# Mutations in a nanobody designed against nicotinamide-nucleotide adenylyltransferase

Target, nicotinamide-nucleotide adenylyltransferase: MKRAFYVGRFQPFHYGHEKILNTIAEEVDEVVIGIGSAQKSHSTRDPFTAGERVEMVLKSLENFPIRHYIIPLQDVEYNALWVPHVKSMSPKFDVAYSNNPLVIQLFTEAGIEVRRPAMHERSIYSGTAIRKSMIESKNREWTEYVPPTVAEVIDEVGGICRIKRVSGNDE

Starting nanobody (numbered sequentially along the chain): EVQLQASGGGLVQAGGSLRLSCAASRSLFDFFIMGWYRQAPGKQRELVASILKSGKAFYPDSVKGRFAISRDNAENTVYLQMNSLKPEDTAVYYCNTGSWGSPKFWGQGTQVTVSS

A model of the two together, with the target as the first chain:
Amino acid sequence: MKRAFYVGRFQPFHYGHEKILNTIAEEVDEVVIGIGSAQKSHSTRDPFTAGERVEMVLKSLENFPIRHYIIPLQDVEYNALWVPHVKSMSPKFDVAYSNNPLVIQLFTEAGIEVRRPAMHERSIYSGTAIRKSMIESKNREWTEYVPPTVAEVIDEVGGICRIKRVSGNDE
Amino acid sequence: EVQLQASGGGLVQAGGSLRLSCAASRSLFDFFIMGWYRQAPGKQRELVASILKSGKAFYPDSVKGRFAISRDNAENTVYLQMNSLKPEDTAVYYCNTGSWGSPKFWGQGTQVTVSS
Repeated sequence: MKRAFYVGRFQPFHYGHEKILNTIAEEVDEVVIGIGSAQKSHSTRDPFTAGERVEMVLKSLENFPIRHYIIPLQDVEYNALWVPHVKSMSPKFDVAYSNNPLVIQLFTEAGIEVRRPAMHERSIYSGTAIRKSMIESKNREWTEYVPPTVAEVIDEVGGICRIKRVSGNDE
Repeated sequence: EVQLQASGGGLVQAGGSLRLSCAASRSLFDFFIMGWYRQAPGKQRELVASILKSGKAFYPDSVKGRFAISRDNAENTVYLQMNSLKPEDTAVYYCNTGSWGSPKFWGQGTQVTVSS
């Protein structure tokens, strides 16, 4: 039995994240999904709470074929303490998946195997682009980039109104 | 253009076999998972099989060992081989792609009827 660790901000969870999780499901038996910067919400770059993001991920992975754990992870001030923090909050894991250079370096220094999932040319699935679409869209174009379950959570929490207000674009 | 085309349904006696196929556009086939759902009269759609790009397949217990999903990446086609069919397998079968929790893209359904 092999367990992976994968962390993202999920602001919001989108098809790009799901693509990486599909790669993980091909290679391991279980995955710990860390929700990074769990303490951040109600800003342009981080509009959703950790609880809202937990729901986005959970609902979008309902029929996901491997066991998964969803663990909110707050930031820590000292990068050298980040891997111990992750380990303290997570079930034991054997391999980390990331394309973030800092995350890769920190796990490598800790002696943990790191895998870099291939990035598809469909970089249109990015949190920055999706949040921009949520702020500027008048016809819900942002829904094309997220699972329907994520769109439902965003609607239930009034997410579009929220991000427009906190960004100063709520005309 | 996004297209999912399912075929292969029909009438079969209990214990028999059918093979369903579904052709998809390359963009759906290469990026998203592929799968089959079914819906019996008066019931909700339920997952029957899913397959990753590598060919790794997943099944619920109700069909495990009887159904086999496979894919032909060169032809952007996914198949469902259904063996040892039971009257309880009678349903409209849909191929799909997208998210695990609520697939976004669905094909036309194909009727499978298993007579006792």

All structures and effects on binding described here came from computation rather than experiment.

## Round 1. Ile33Leu/Gly101Leu

With Ile33Leu/Gly101Leu, the nanobody was predicted to hold the target far more weakly than the starting design did. Ile33 in CDR1 had only grazed target Asn22, while Gly101 in CDR3 had formed a backbone-to-backbone hydrogen bond with target Ser60. The variant could not be placed reliably, and neither mutation could be blamed alone.

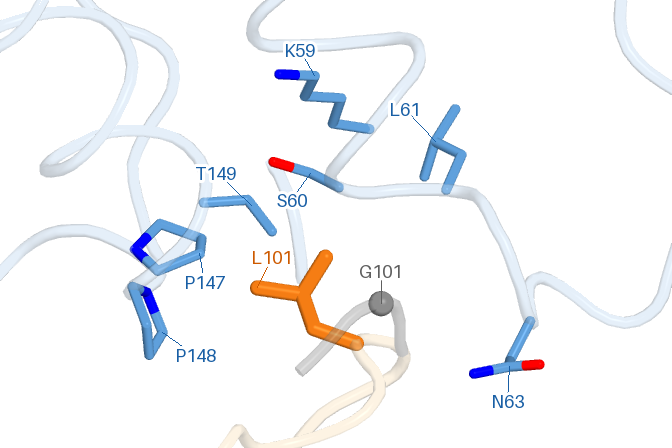
Gly101Leu near target Ser60, Asn63 and Pro148, with the old side chain gray, the new one orange and target residues blue. These views use one predicted model apiece and draw its polar contacts as dashes; the text counts only contacts that most of the models share.

## Round 2. Ser102Leu

Introducing Ser102Leu gave a large decline in predicted binding. Ser102 in CDR3 had rested against target Pro148. The bulkier leucine variant yielded no dependable binding geometry, leaving the cause unclear.

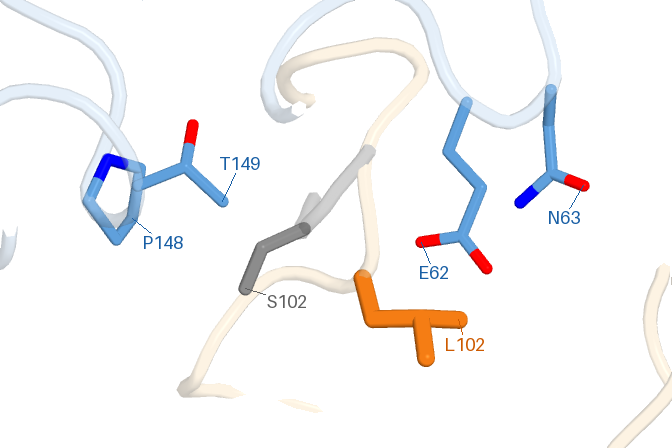
Ser102Leu with target Glu62, Asn63, Pro148 and Thr149.

## Round 3. Ile33Pro

With Ile33Pro, the nanobody was predicted to grip the target better, and it became the running best. Proline, like isoleucine, only brushed target Asn22, and binder Lys104 lost its packing against target Tyr15. The contacts did not explain the gain, although proline restricts the backbone and may have steadied CDR1.

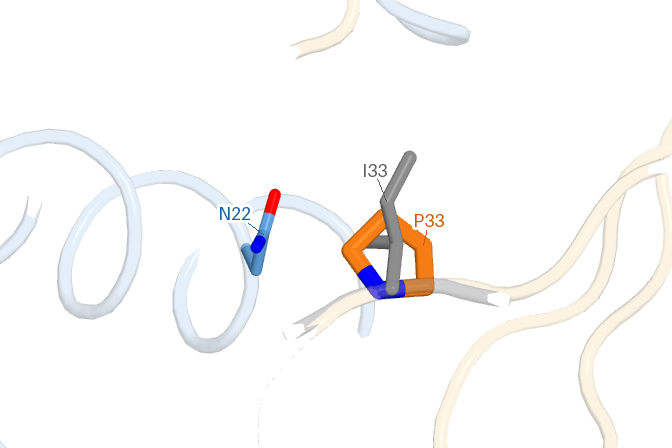
Ile33Pro beside target Asn22.

## Round 4. Phe31Leu/Phe58Ser

The modelled interaction of the Phe31Leu/Phe58Ser variant lost strength against the running best. Phe31 in CDR1 had lain against target Tyr15, Lys19 and Tyr125, whereas leucine merely skimmed target Glu121. In CDR2, serine kept little of the contact between Phe58 and target Pro65. Hydrogen bonds from binder Tyr37 and Ser99 to target Asn63 and Glu18, respectively, also disappeared. Reduced aromatic packing at either position could have contributed.

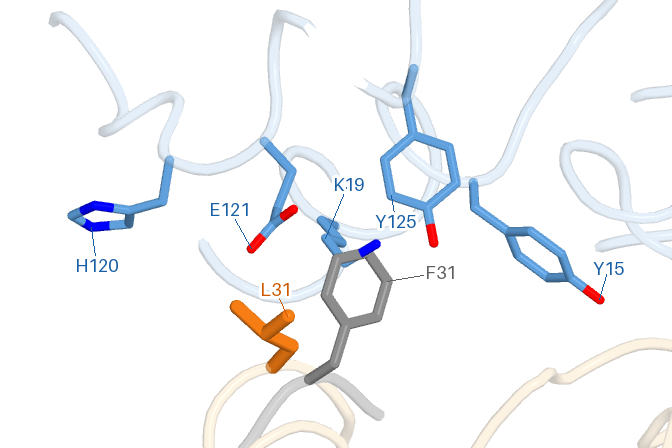
Phe31Leu among target Tyr15, Lys19, Glu121 and Tyr125.

## Round 5. Leu52Lys/Lys53Asn

Adopting Leu52Lys/Lys53Asn was predicted to leave the target much more weakly held. In CDR2, Leu52 had packed against Ala25 and Glu26 of a target helix, and Lys53 had made only glancing contact with Glu26. No reliable complex emerged. A charged side chain may have been a poor substitute for the nonpolar leucine, but its effect was not isolated.

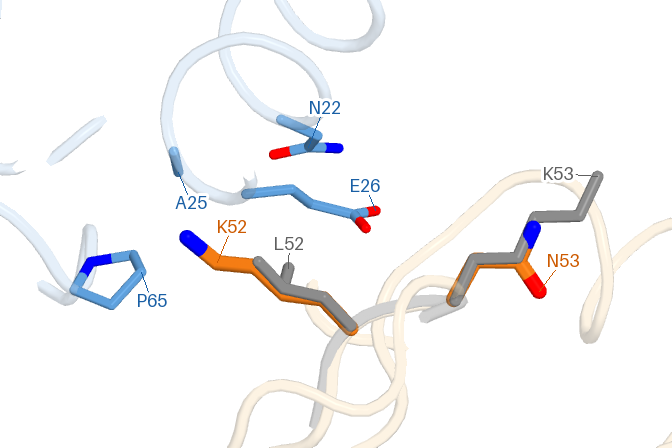
Leu52Lys/Lys53Asn laid onto the earlier design's pose, near target Asn22, Ala25, Glu26 and Pro65.

## Round 6. Phe31Leu/Lys53Ser

Introducing Phe31Leu/Lys53Ser produced a steep fall in computed binding. Neither new residue kept a consistent contact, so the packing of Phe31 on target Tyr15, Lys19 and Tyr125 vanished along with the light touch of Lys53 on target Glu26. Binder Tyr37 again lost its bond to target Asn63. Phe31Leu was shared with round 4, which cast suspicion on it without proving it responsible.

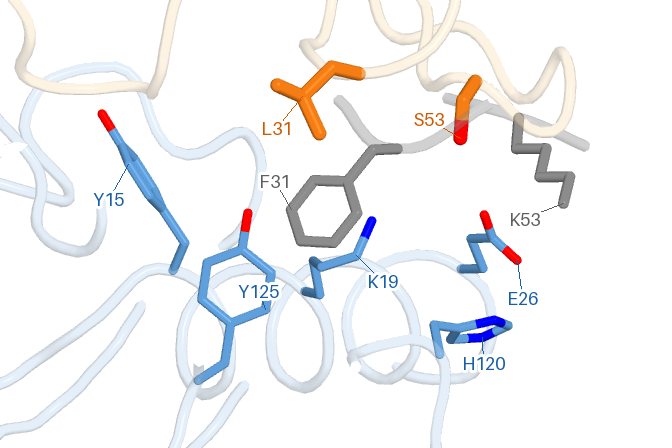
Phe31Leu/Lys53Ser with target Tyr15, Lys19, Glu26 and Tyr125.

## Round 7. Ser54Ala/Lys56Arg

With Ser54Ala/Lys56Arg in CDR2, the predicted grip improved, and both mutations entered the running best. Ser54 had hydrogen-bonded to target Glu26; alanine bonded to it through the backbone and packed against it too. Lys56 had lain along Glu26 and bonded to the backbone of target Ala25. Arginine kept these contacts, added hydrogen bonds to the target Val28 backbone and from its own backbone to Glu26, and formed a salt bridge with target Asp29.

The guanidinium group can donate hydrogen bonds in several directions, which plausibly suited this acidic helix end and adjoining loop. The credit nevertheless belonged to the pair.

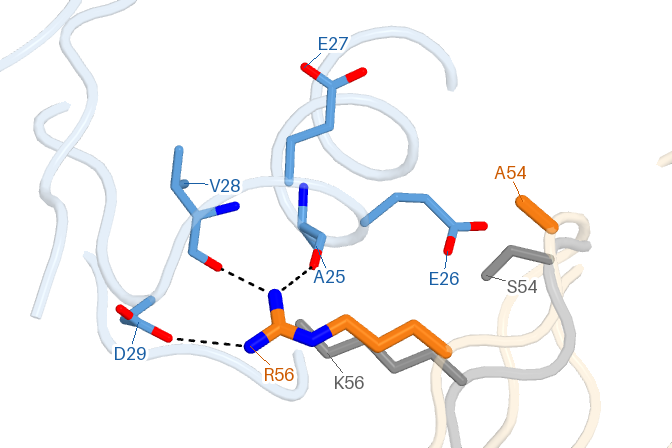
Ser54Ala/Lys56Arg against target Ala25, Glu26, Val28 and Asp29.

## Round 8. Phe32Asn/Ser102Leu

The Phe32Asn/Ser102Leu variant roughly kept the predicted strength of the running best and was not retained. Phe32 in CDR1 and Ser102 gave up their packing on target Tyr15 and Pro148, and their replacements only grazed target Asn22 and Asn63, respectively. Binder Leu47 gained packing on Asn63 and binder Trp100 gained a backbone-to-backbone bond with it, perhaps offsetting these and other losses.

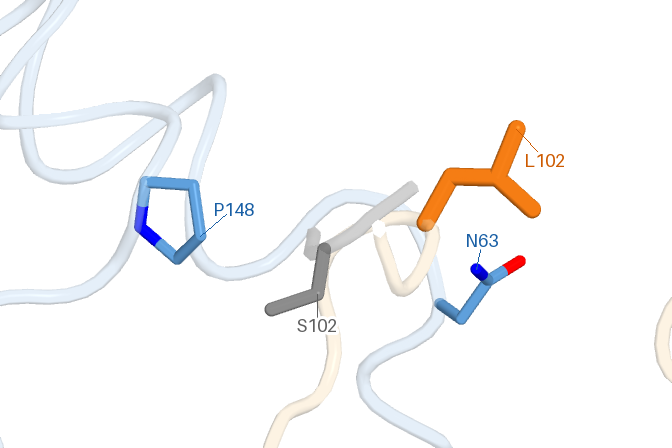
Ser102Leu with target Asn63 and Pro148.

## Round 9. Arg56Gly

Adopting Arg56Gly was expected to weaken the hold on the target. Glycine retained the backbone bond to target Glu26 but lost the packing there, the bonds to target Ala25 and Val28, and the salt bridge with target Asp29. New contacts, including one between binder Leu52 and target Asn22, evidently did not compensate. This single mutation indicated that the arginine side chain was contributing.

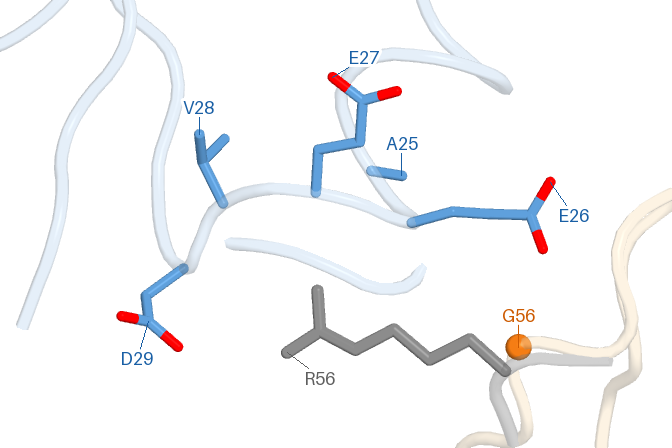
Arg56Gly beside target Ala25, Glu26, Val28 and Asp29.

## Round 10. Arg56Pro/Phe58Tyr

Introducing Arg56Pro/Phe58Tyr brought a large drop in predicted binding. Proline still lay against target Glu26 but, lacking both a charge and a backbone NH, made none of the polar contacts of Arg56. Phe58 had covered target Pro65 and Ile66, whereas tyrosine reached only Pro65. Either change could have been costly.

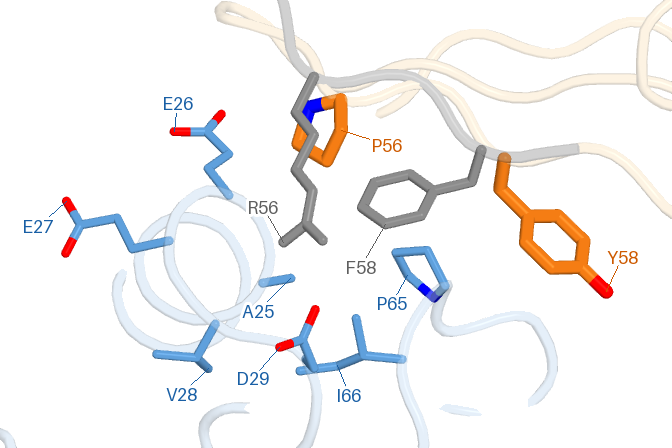
Arg56Pro/Phe58Tyr with target Glu26, Asp29, Pro65 and Ile66.

## Round 11. Leu52Ala/Lys53Gly

With Leu52Ala/Lys53Gly, the modelled grip was far worse, and no trustworthy arrangement of the complex was found. Leu52 had covered target Ala25 and Glu26, a surface that alanine may have been too short to reach. Lys53 had bonded to Glu26 through its backbone while sitting near the like charge of target Lys19. The two effects could not be separated.

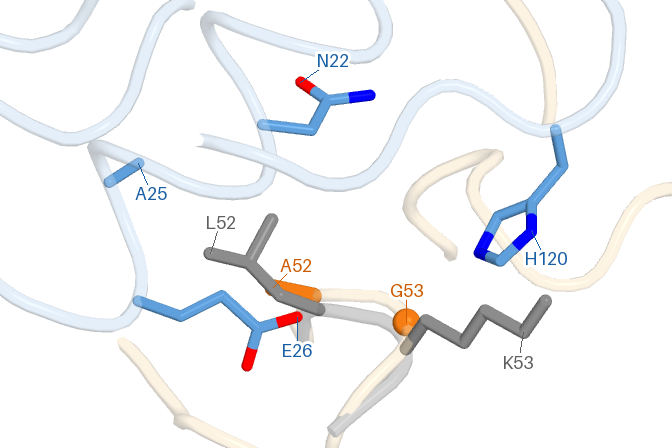
Leu52Ala/Lys53Gly near target Asn22, Ala25 and Glu26.

## Round 12. Ser102Leu

The Ser102Leu variant, now built on the round 7 design, approximately matched the running best in predicted strength and was set aside. Leucine made no persistent contact, and target Pro148 lost its packing with binder positions 102 and 103. Binder Phe31 regained contact with target Lys19, and binder Trp100 added a backbone bond with target Asn63. The contrast with round 2 suggested that the cost of this mutation depended on the rest of the nanobody.

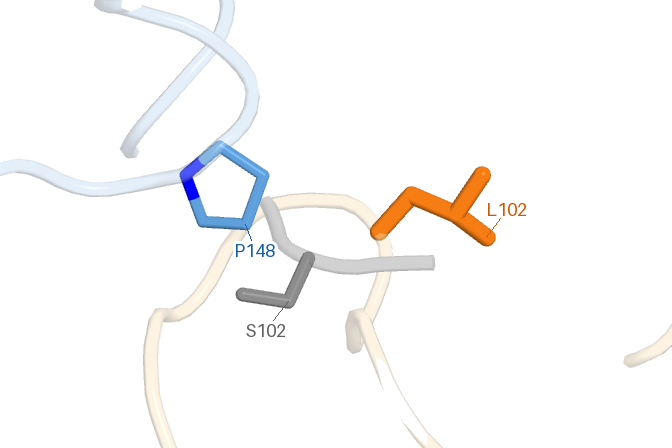
Ser102Leu beside target Pro148.

## Round 13. Gly101Glu/Pro103Val

Adopting Gly101Glu/Pro103Val in CDR3 was predicted to loosen the hold on the target greatly. Glu101 kept the backbone bond to target Ser60, packed against target Ser60, Pro148 and Thr149, and hydrogen-bonded to target Asn63 and Thr149. Valine lost the contact that Pro103 had made with Pro148, and binder Ser99 lost its bond to target Glu18. The added contacts therefore did not account for the outcome; partial burial of a charge or distortion of the loop may have outweighed them.

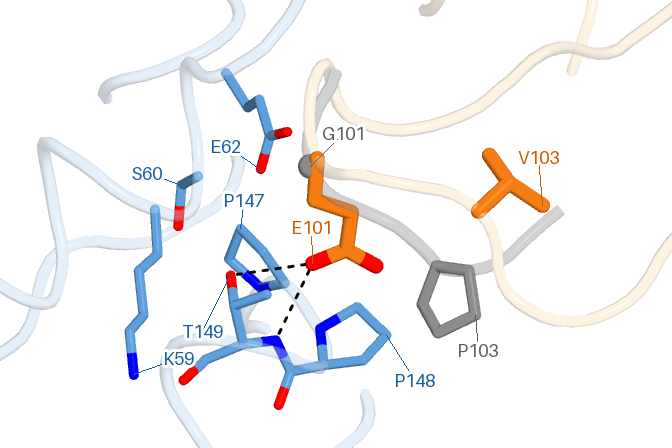
Gly101Glu/Pro103Val with target Ser60, Glu62, Pro148 and Thr149.

## Round 14. Arg56His/Trp100Arg

Introducing Arg56His/Trp100Arg caused a severe decline in computed binding, with no reliable placement on the target. Trp100 in CDR3 had nestled among target Glu18, Leu61, Asn63, Phe64 and Pro65, hydrogen-bonding to target Asn22 and, through its backbone, to Glu18 and Asn63. Arginine was probably ill suited to this partly hydrophobic site. Histidine, shorter and mostly neutral, was also unlikely to reproduce the salt bridge from Arg56 to target Asp29.

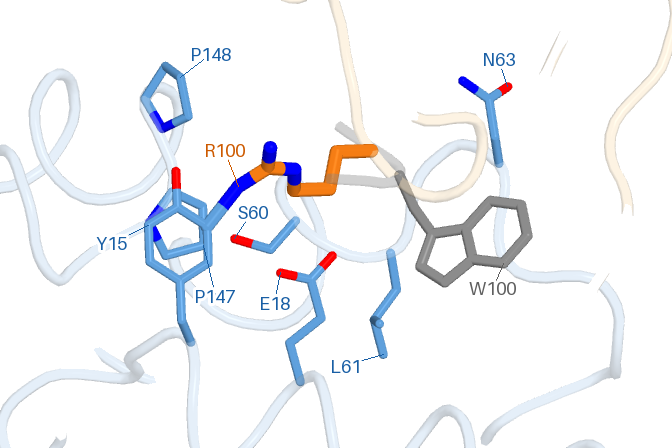
Trp100Arg near target Glu18, Ser60, Leu61 and Asn63.

## Round 15. Phe58Tyr

With Phe58Tyr alone, the nanobody was predicted to grip the target less well. As in round 10, the ring stayed on target Pro65 but lost target Ile66. The added hydroxyl found no hydrogen-bond partner on the target, suggesting that this nonpolar patch preferred an unsubstituted ring.

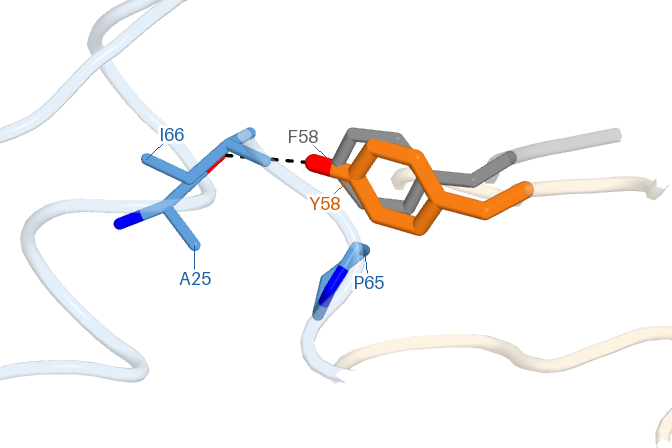
Phe58Tyr against target Pro65 and Ile66.

## Round 16. Trp100Pro

The modelled interaction of the Trp100Pro variant was far weaker than that of the running best. Proline still touched target Glu18, Leu61 and Phe64, but lost the packing on target Asn63 and Pro65 and all the hydrogen bonds of the tryptophan. Binder Ser102 and Pro103 also left target Pro148. The site appeared to need both the large indole ring and a backbone free to donate a hydrogen bond.

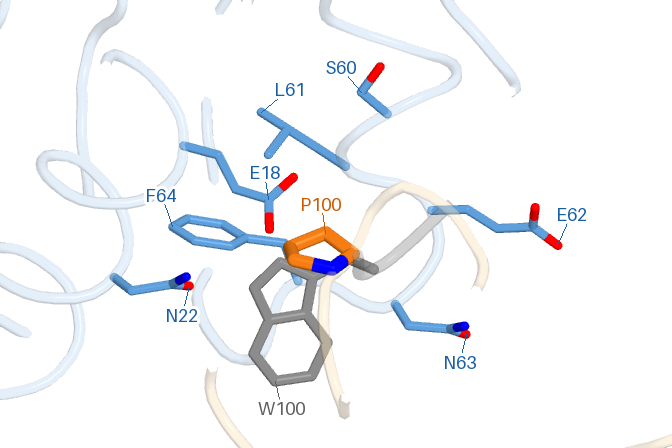
Trp100Pro among target Glu18, Asn22, Leu61, Asn63 and Phe64.

## Round 17. Leu52Glu/Gly101Asn

Adopting Leu52Glu/Gly101Asn was expected to leave the target far more loosely held, and the complex could not be modelled with confidence. Glutamate replaced the leucine lying on target Ala25 and Glu26, where it may have been repelled by the like charge. Asparagine added bulk where Gly101 had approached the backbone of target Ser60. Either mutation could have been responsible.

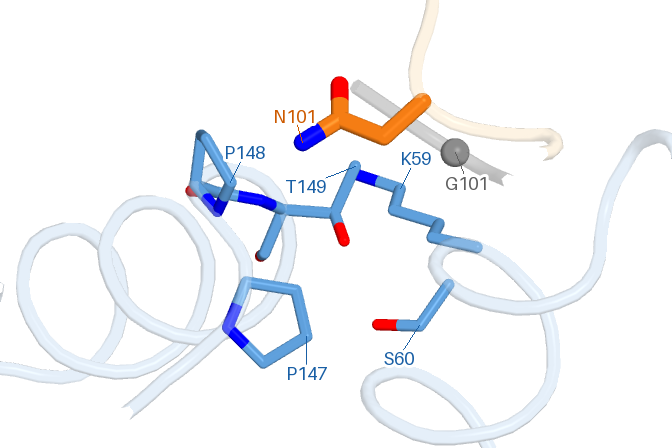
Gly101Asn laid onto the earlier design's pose, near target Ser60, Pro147, Pro148 and Thr149.

## Round 18. Phe32Asn/Lys53Gly

Introducing Phe32Asn/Lys53Gly improved predicted binding, and both mutations were kept. Asn32 gave up the packing of Phe32 on target Tyr15 and only skimmed target Lys19. Gly53 preserved the backbone bond to target Glu26 while removing the positive charge near Lys19. Binder Pro33 settled against target Asn22 and binder Trp100 gained a backbone bond with target Asn63, although contacts with target Tyr125 and Pro148 were lost.

Relief of charge repulsion was a plausible explanation, though neither mutation was tested alone. The presence of Lys53Gly here also pointed toward Leu52Ala as the likelier liability in round 11.

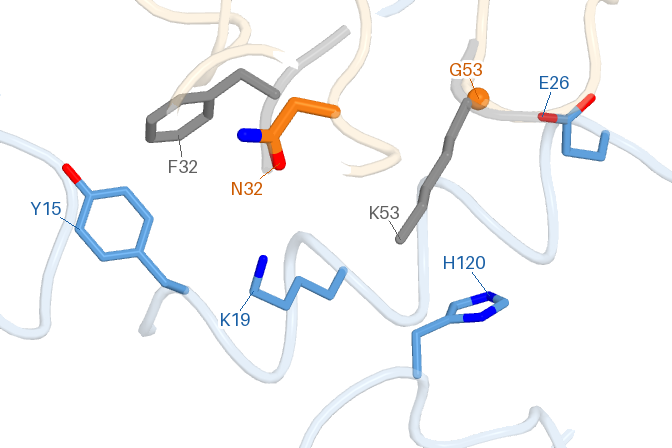
Phe32Asn/Lys53Gly with target Tyr15, Lys19 and Glu26.

## The final design and the preferences of the target

The round 18 design was the best overall. It carried Phe32Asn/Ile33Pro/Lys53Gly/Ser54Ala/Lys56Arg and was predicted to bind far better than the starting nanobody, with a confidently modelled interface.

Final sequence: EVQLQASGGGLVQAGGSLRLSCAASRSLFDFNPMGWYRQAPGKQRELVASILGAGRAFYPDSVKGRFAISRDNAENTVYLQMNSLKPEDTAVYYCNTGSWGSPKFWGQGTQVTVSS

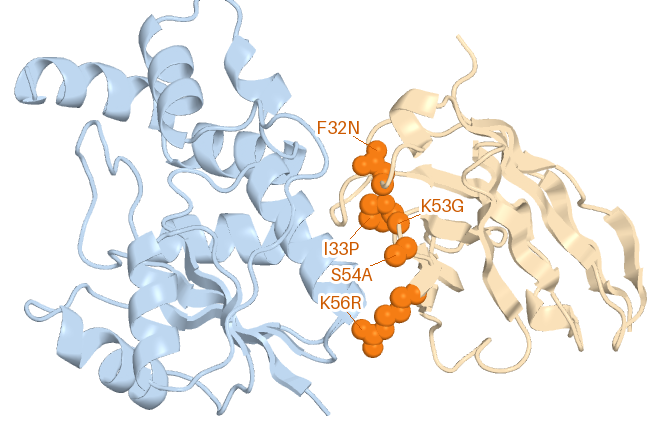
The whole final complex, with the target pale blue, the nanobody pale orange and the side chains that differ from the start as orange spheres.

In CDR3, the predictions favored tryptophan at position 100, filling the site formed by target Glu18, Asn22, Leu61 and Asn63 to Pro65, followed by glycine at 101 against the target Ser60 backbone. In CDR2, they favored nonpolar leucine at 52 on target Ala25 and Glu26, small residues at 53 and 54 bonding to Glu26 through the backbone, arginine at 56 reaching target Asp29, and phenylalanine at 58 across target Pro65 and Ile66. Proline at 33 and framework Leu47 completed the interface, against target Asn22 and Asn63, respectively.

The predictions argued against replacing Trp100 or Arg56, and against either serine or tyrosine at 58. On the weaker evidence of paired mutations, they also disfavored a charged or shortened residue at 52, any side chain at 101, leucine at 31 and a positive charge near target Lys19. Leucine at 102 offered no predicted benefit in any background tried.